Side-chain requirements of a minibinder against a Pseudoclavibacter universal stress protein

The target is a universal stress protein from Pseudoclavibacter.

Target sequence: MLRADRPASRRGGIVSVLVAYRRSSPAGRDALQLGARIANHIGTGLDIVSVSRFESAAAVALRGPEQGDEADPRTALHLAAELVKVDVPVHTHAVVDDSTASAILRTAHEVGASIIVLGTTSNGLFGRFSLGSVSNILLHSSDIPVALAPDTARDTPQDAPFGRVSVAIGDIGGNRTMFDTANLLAGADVPVRLLTLAAVSSGTDAERRTRTEAIARLDHLADLYRPERASTTTAQVEVAGRITKAIDQVFWEPDEIVLIGSARIAREHTTFIGSTATKLLRALTVPMIVVPRDDQVPETKAAKA

The binder is a 78-residue minibinder with two helices joined by a loop.

Starting sequence: LEGMTVDEALEYLWRRMREVAAAFRKLEKILFDIQRKYGSKAADPDVVNEMRALHKEERRLFKLYLKYLKEDRRERAR

In silico complex, binder last:
Amino acid sequence: MLRADRPASRRGGIVSVLVAYRRSSPAGRDALQLGARIANHIGTGLDIVSVSRFESAAAVALRGPEQGDEADPRTALHLAAELVKVDVPVHTHAVVDDSTASAILRTAHEVGASIIVLGTTSNGLFGRFSLGSVSNILLHSSDIPVALAPDTARDTPQDAPFGRVSVAIGDIGGNRTMFDTANLLAGADVPVRLLTLAAVSSGTDAERRTRTEAIARLDHLADLYRPERASTTTAQVEVAGRITKAIDQVFWEPDEIVLIGSARIAREHTTFIGSTATKLLRALTVPMIVVPRDDQVPETKAAKA
Amino acid sequence: LEGMTVDEALEYLWRRMREVAAAFRKLEKILFDIQRKYGSKAADPDVVNEMRALHKEERRLFKLYLKYLKEDRRERAR
């Protein structure tokens, strides 16, 4: 007999996936597909938010919605809910706010989301993914992990599980939130790959030292955050003269999801999460999660509750 | 791919990419375990060469997959 806790009962605020949805762009469909996939894979609920500005809401009230109307979040949310094809609880949130990013983050806290999902549809001209102003604000300020849906997400079945979680580890400490997120996605059985990418001149003692130190760091972190999971944990270090070349050396599985820390922003003031994240997104069809620094995330209430 | 519909090609390419990924993961684990145990910087060149070949094949399959995805999207748009 299990404890008094029932398996179907969710502790409030422990796990939910929040999708920011906008009908007018394929990025909204990408975000929805990825969000449904993550929620199904973890076994949790899906919250879908659509934010409209006060000007847009006023225009709808005065004249009625126009066709294809971004100002009418209820129409967008109805369509989004119908596109969820997996058996997860779905809740929709129509929000009016002149700050789209603030509304998304506030809604995420209200519903207890563990992951926020955004689209990243490129401009199409150069095949590159670009981050909109909302994505950039959230990646900079969110205390909740932010998943970025690649352009291929709309073609990936919502019931396709993730087959591997990769965790991009830099030289900055404070990896608790990264591993909490990785372990949530991996559960008991999904393999986790620890990955370090470094730009160092080839054929030097610096390259050899970088490899040795990175491998030792990854082994230590595996022991610390994935105890008794050695059989499903691997590590990989890729070193090249440029970071884009190191990325090209990595084998990415089609059903993989990749975690990267946002820690570079504070040190460099101008660190472009979008630059490294964009380069990864261009190299892969796999989704990426940007994980906030540990000092931006209070100790998790789920771990204490 | 000759004689396949777009849907058949997409299914075939997805399956092939997963097969290649599984083979690559197996070698990746072997290489990592050997390097941990023996501390060798010299990996078995046969393992490394096979991993490179699998990586090249995955990139080839992925390019084809993207090609057929674009074709599929055009057909659905019409």
């Amino acid at each position: 007999m299990l404890r008094a806790d029932r398996p179907a009962s969710r502790r409030g605020g422990i796990v939910s996936v929040l999708v920011a949805y906008r009908r007018s762009s394929p990025a909204g469909r990408d975000a929805l597909q990825l969000g449904a996939r993550i929620a199904n894979h973890i076994g949790t609920g899906l919250d879908i938010v659509s934010v409209s500005r006060f000007e847009s809401a006023a225009a709808v009230a005065l004249r009625g919605p126009e066709q294809g109307d971004e100002a009418d979040p209820r129409t967008a949310l109805h369509l989004a809910a119908e596109l969820v094809k997996v058996d997860v609880p779905v809740h929709t949130h129509a929000v009016v706010d002149d700050s789209t990013a603030s509304a998304i983050l506030r809604t995420a806290h209200e519903v207890g989301a563990s992951i926020i999902v955004l689209g990243t549809t490129s401009n199409g001209l150069f095949g590159r993914f670009s981050l909109g102003s909302v994505s950039n604000i959230l990646l900079h300020s969110s205390d909740i992990p932010v998943a970025l849906a690649p352009d291929t997400a709309r073609d990936t079945p919502q019931d396709a599980p993730f087959g591997r979680v990769s965790v991009a580890i830099g030289d900055i400490g404070g990896n608790r939130t990264m591993f909490d997120t990785a372990n949530l996605l991996a559960g008991a059985d999904v393999p986790v790959r620890l990955l370090t990418l470094a730009a160092v001149s080839s054929g030097t003692d610096a390259e050899r030292r970088t490899r040795t130190e990175a491998i030792a760091r990854l082994d230590h972190l595996a022991d610390l955050y994935r105890p008794e999971r050695a059989s499903t944990t691997t590590a990989q270090v890729e070193v090249a003269g440029r970071i884009t070349k190191a990325i090209d050396q990595v084998f990415w599985e089609p059903d993989e999801i990749v975690l990267i820390g946002s820690a570079r922003i504070a040190r460099e003031h101008t660190t472009f999460i979008g630059s490294t994240a964009t380069k990864l997104l261009r190299a892969l069809t796999v989704p990426m999660i940007v994980v906030p620094r540990d000092d931006q995330v209070p100790e998790t209430k789920a771990a204490k509750a | 791919l000759e004689g396949m519909t777009v849907d058949e090609a997409l299914e075939y390419l997805w399956r092939r990419m997963r097969e290649v990924a599984a083979a690559f993961r197996k070698l990746e684990k072997i290489l990592f375990d050997i390097q941990r145990k023996y501390g060798s910087k010299a990996a078995d060149p046969d393992v490394v060469n096979e991993m490179r070949a699998l990586h090249k094949e995955e990139r080839r399959l992925f390019k084809l997959y993207l090609k057929y995805l674009k074709e599929d999207r055009r057909e659905r748009a019409r």

The site spans loops, strands and helices of the target. It includes an exposed aromatic residue, F251, in a segment that also carries D248, E253, P254 and D255. Target R164 and R193 add positive charge from the strands, while D151, R154 and D155 form a patch of mixed charge.

All structures and binding effects described here are computed, and none is measured. Each trial makes one mutation in the binder and compares the variant with the reference, meaning the best design up to that point.

1. S40G removes the side chain of a serine in the binder's loop that has no stable contact with the target. Here the mutation lowers predicted binding, and the starting design remains the reference. The variant cannot be placed on the target with confidence. Contacts do not explain the loss, although glycine may loosen the connection between the helices.

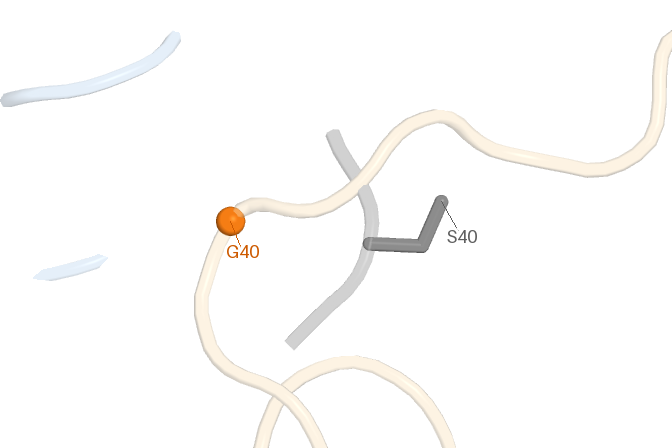
Close-up of S40G with the old binder superimposed on the new pose, the old side chain in gray and the new residue in orange; target residues, blue elsewhere, are too distant to appear. Each close-up shows one of several predicted models, with close polar atoms joined by dashes; the text goes by what most predictions agree on, which may be fewer bonds.

2. R59K exchanges one basic residue for another in helix 2, where the arginine only grazes target D248. Predicted affinity after the exchange is improved, and the variant becomes the reference. K59 forms a salt bridge with D248 and a hydrogen bond to its backbone. Since the charge is conserved, the benefit probably comes from geometry, with the shorter lysine placing its amino group where the aspartate can engage it.

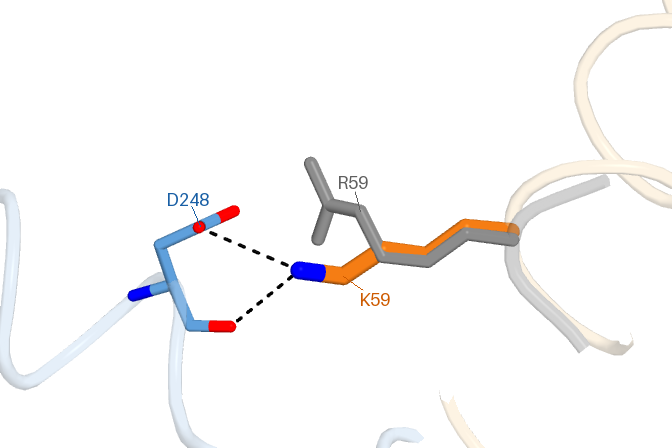
R59K beside target D248.

3. S40G is now made in the design carrying K59, where the serine again has no lasting target contact. The variant looks like a worse binder than the reference in the prediction and is set aside. Its placement is again uncertain. The same result in two backgrounds is consistent with a role for serine in shaping the loop.

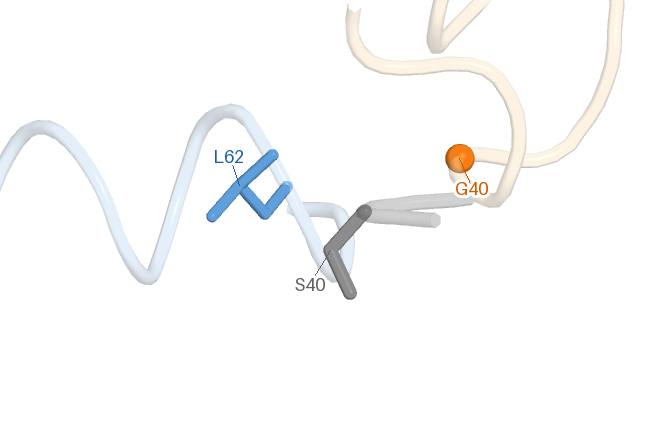
S40G with target L62, the old binder superimposed on the new pose.

4. V20F puts an aromatic ring in place of a helix 1 valine that rests against target F251. The mutation is predicted to be strongly unfavorable for binding, so V20 stays. No reliable binding mode emerges. Both side chains are hydrophobic, which suggests a problem of size: the added ring may take space that F251 needs.

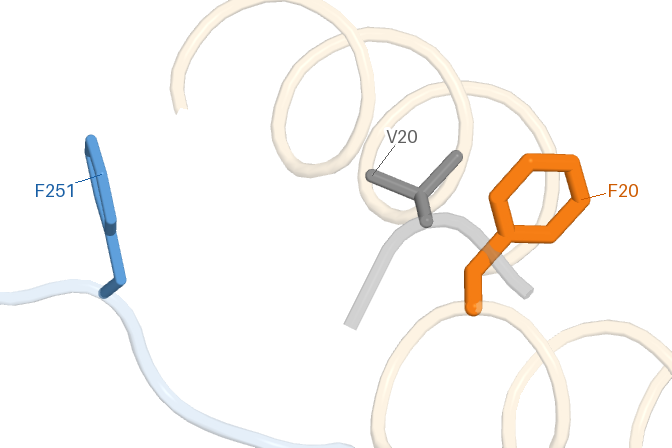
V20F beside target F251.

5. F62D replaces a helix 2 phenylalanine, which lies against target T285, with a small acidic residue. Here the mutation sharply lowers computed binding and is not kept. The binder has no well-defined position on the target. Aspartate probably both removes useful nonpolar surface and introduces a charge that is costly to shield from water.

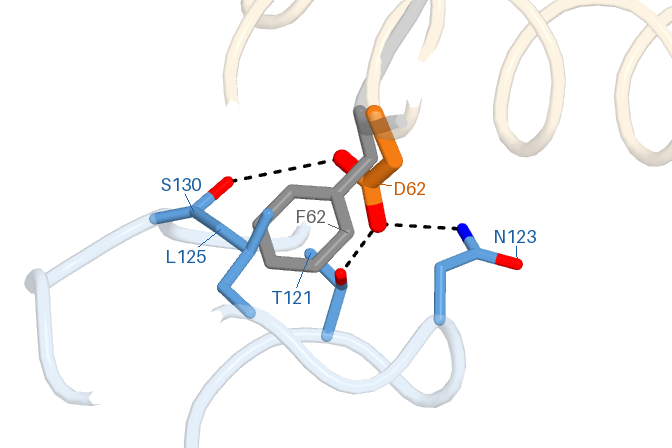
F62D with target T121, N123, L125 and S130, the old binder superimposed on the new pose.

6. A21V enlarges a helix 1 alanine that sits against target F251 and E253. Expected affinity after this mutation is greatly reduced, and alanine is retained. The arrangement of the complex becomes uncertain. The helix may approach the target too closely here to admit a branched side chain, and valine is also less suited to a helix than alanine.

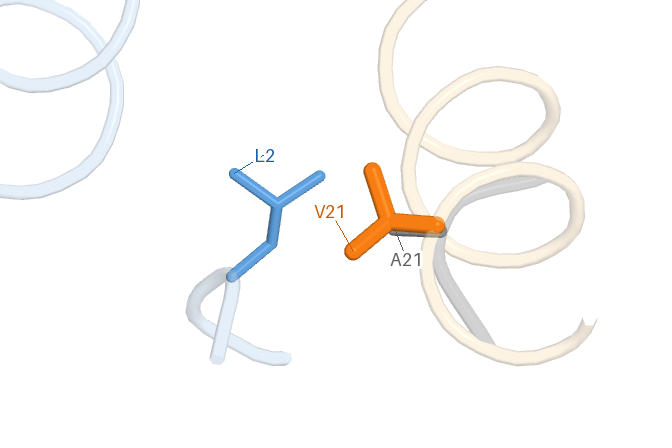
A21V with target L2, the old binder overlaid on the new pose.

7. L66P introduces proline into helix 2 at a leucine in contact with target F126. The modelled variant looks like a far worse binder than the reference and is dropped. It finds no dependable pose. Proline lacks the amide hydrogen used in helical hydrogen bonding, so it likely distorts the helix as well as removing the leucine's hydrophobic contact.

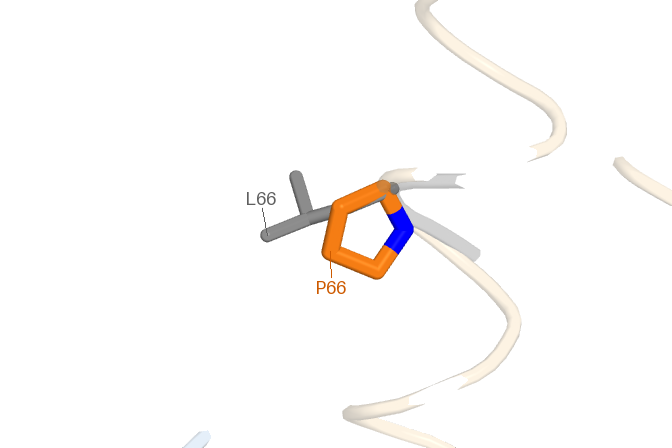
L66P with the old binder overlaid on the new pose and no target residue near enough to draw.

8. R18S shortens and neutralizes a helix 1 arginine that makes only glancing contact with target P254 and D255. The mutation is computed to be highly unfavorable for binding, and R18 stays. The variant's position is unresolved. Such light contacts do not account for so large a loss, though longer-range attraction to this acidic loop may contribute.

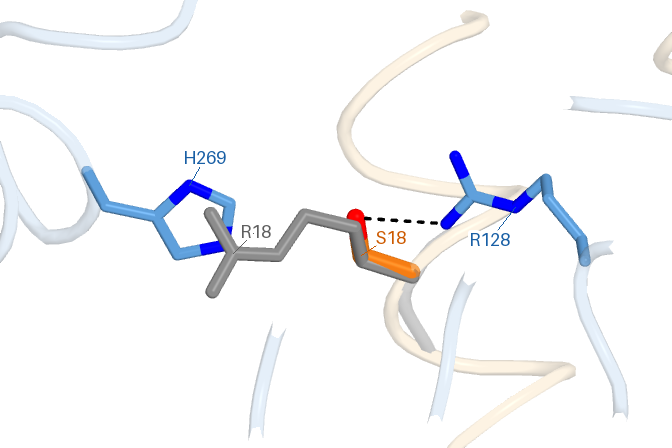
R18S with target R128 and H269, the old binder overlaid on the new pose.

9. D72R reverses a charge near the end of helix 2. The aspartate has no persistent target contact in the reference, although it lies near target D155 in the starting design. Here the mutation raises predicted binding, and R72 joins K59 in the reference. R72 forms a salt bridge with D155, and elsewhere binder R18 gains one with target D255. Turning a possible repulsion into an attraction is the likely benefit, perhaps helped by the second bridge.

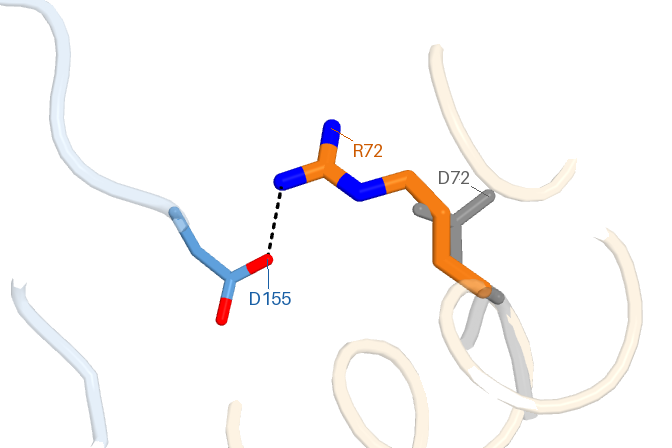
D72R beside target D155.

10. W14E substitutes glutamate for the helix 1 tryptophan that lies against target P254. Modelled affinity after the substitution is much reduced, and the reference stands. The binder adopts a different pose, in which E14 forms a salt bridge with target R106. Aromatic rings pack well against proline, and this pairing probably helps hold the original pose in a way the new bridge cannot replace.

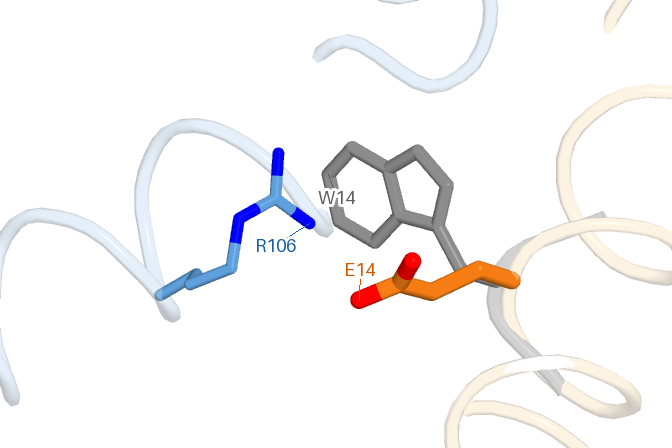
W14E with target R106, the old binder superimposed on the new pose.

11. H55G removes a helix 2 side chain that contacts target Q249, V250 and F251. The variant is predicted to be a far worse binder than the reference and is not carried forward. G55 only brushes F251, while binder W14 gains a contact with target D255. The loss probably reflects a gap left beside F251, possibly compounded by glycine's tendency to weaken helices.

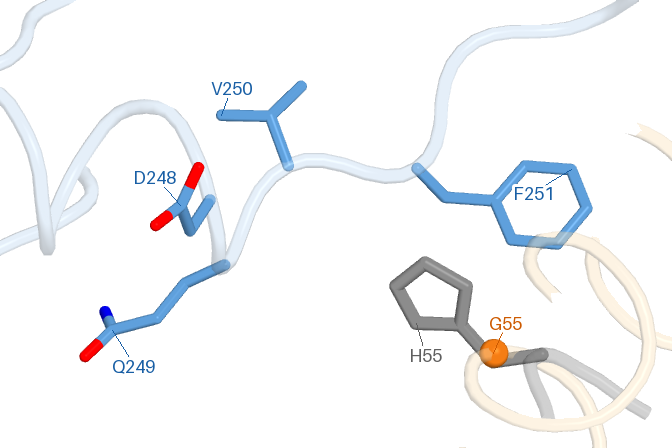
H55G with target D248, Q249, V250 and F251.

12. E28V places a nonpolar residue in helix 1 where glutamate forms a salt bridge with target R164. The mutation is expected to be very unfavorable for binding, so E28 is kept. No trustworthy pose is obtained. Valine cannot pair with arginine, and the result suggests that this basic part of the site needs an acidic partner.

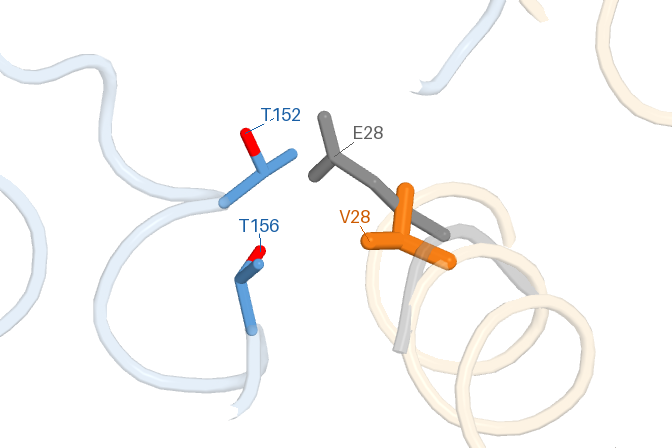
E28V with target T152 and T156, the old binder superimposed on the new pose.

13. R73H alters a helix 2 arginine that forms salt bridges with target D151 and D155, donates a hydrogen bond to the D151 backbone, and lies against target R154 despite their like charges. Here the mutation greatly lowers predicted binding and is discarded. H73 makes only a hydrogen bond to D155. Being shorter and mostly uncharged, histidine apparently cannot supply what arginine contributes in this reference.

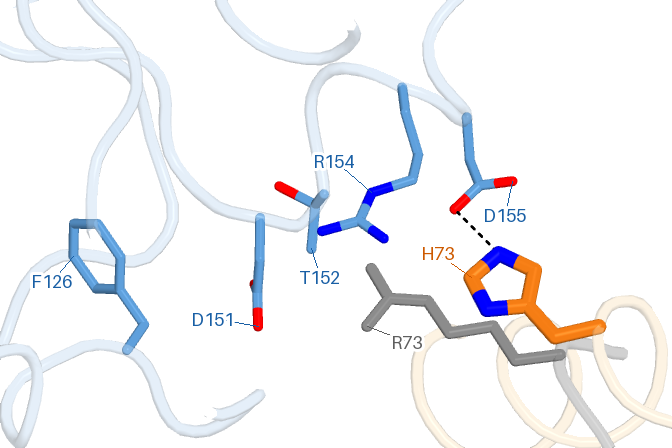
R73H with target F126, D151, T152, R154 and D155.

14. R73K keeps the positive charge of the same arginine, which engages target D151, R154 and D155. Computed affinity after the mutation is severely reduced, and R73 stays. The variant cannot be positioned reliably. Charge alone seems insufficient in this background, perhaps because lysine lacks arginine's flat guanidinium group, which can reach several partners at once.

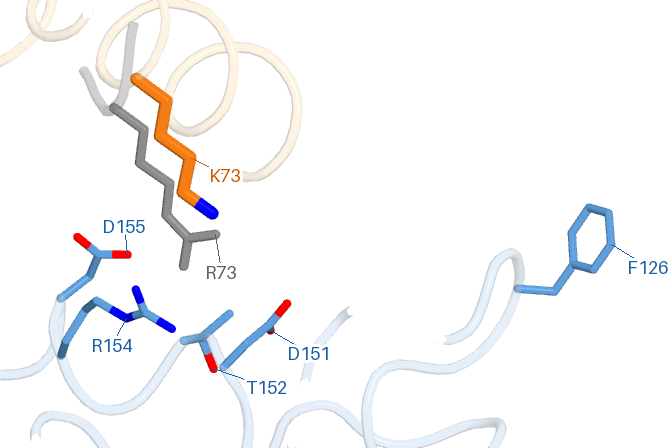
R73K with target F126, D151, T152, R154 and D155.

15. R73Y trades that arginine, with its bridges to target D151 and D155, for a neutral aromatic residue. In the prediction the variant looks like a much worse binder than the reference, which is again retained. No convincing binding mode is found. A bulky, rigid ring may fit poorly against this charged patch.

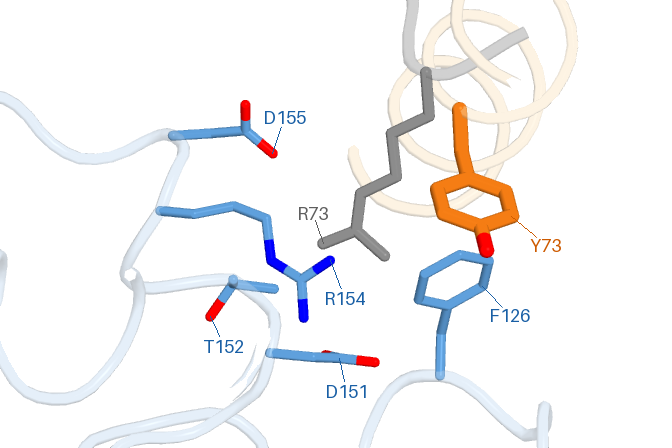
R73Y with target F126, D151, T152, R154 and D155.

16. F24H puts a smaller, more polar ring at a helix 1 position where phenylalanine contacts target F251. The mutation is predicted to be strongly favorable for binding, and H24 joins K59 and R72 in the reference. The histidine also rests against F251, so the contacts do not explain the gain. It may fit more easily around the target ring or better tolerate partial exposure to water.

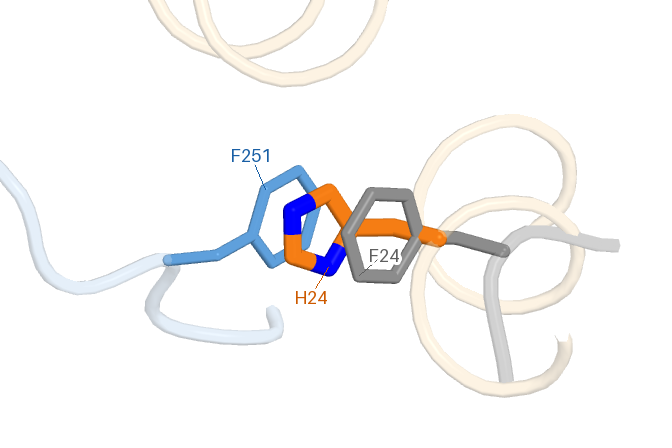
F24H beside target F251.

17. R73A trims the arginine side chain to a methyl group. In the present reference, R73 forms a salt bridge with target D155, hydrogen-bonds to the backbone of target D151 and lies against the like-charged target R154. Here the mutation keeps predicted binding about steady, and the reference is unchanged. A73 has no stable target contact, and binder K41 comes near target R208, another positive residue. These contacts do not explain the contrast with the other mutations at position 73. H24 may make the arginine dispensable, or alanine may avoid a poor fit that larger replacements suffer; because both background and substitution differ, the two explanations cannot be separated.

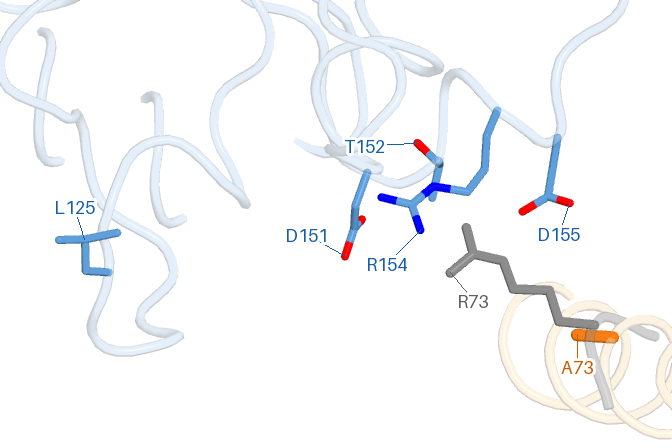
R73A with target L125, D151, T152, R154 and D155.

The best design of the series is that of trial 16, which carries F24H, R59K and D72R. It is predicted to bind far better than the starting design, and its interface is modelled with confidence.

Final sequence: LEGMTVDEALEYLWRRMREVAAAHRKLEKILFDIQRKYGSKAADPDVVNEMRALHKEEKRLFKLYLKYLKERRRERAR

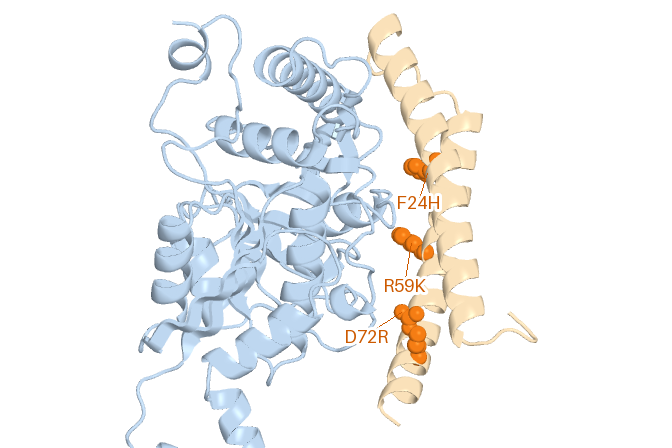
The whole final complex, with the target in pale blue, the binder in pale orange and the side chains that differ from the start as orange spheres.

The predictions favor a binder that fits closely around target F251, using V20, A21 and H24 from helix 1 and H55 and E58 from helix 2. They prefer small side chains at positions 20 and 21, histidine over phenylalanine at 24, and histidine over glycine at 55. Beyond this core they favor large nonpolar residues, with binder W14 on target P254, F62 on target T285 and L66 on target F126, although the proline variant cannot distinguish the leucine's packing from its support of the helix.

Among charged positions, the predictions favor complementing the target locally: an acid at binder position 28 facing R164 and R193, arginine at 18 facing D255, lysine at 59 near D248, and arginine rather than aspartate at 72. Individual salt bridges deserve caution, since in the final model K59 keeps only its backbone hydrogen bond and R72 has no stable contact. Arginine at 73 is strongly preferred to histidine, lysine or tyrosine in the F24 background, yet alanine does about as well with H24 present. The changes to avoid, on these predictions, are added bulk beside target F251, acids in place of the aromatic residues at 14 and 62, loss of the charged side chains at 18 and 28, proline within helix 2, and glycine at 40 or 55.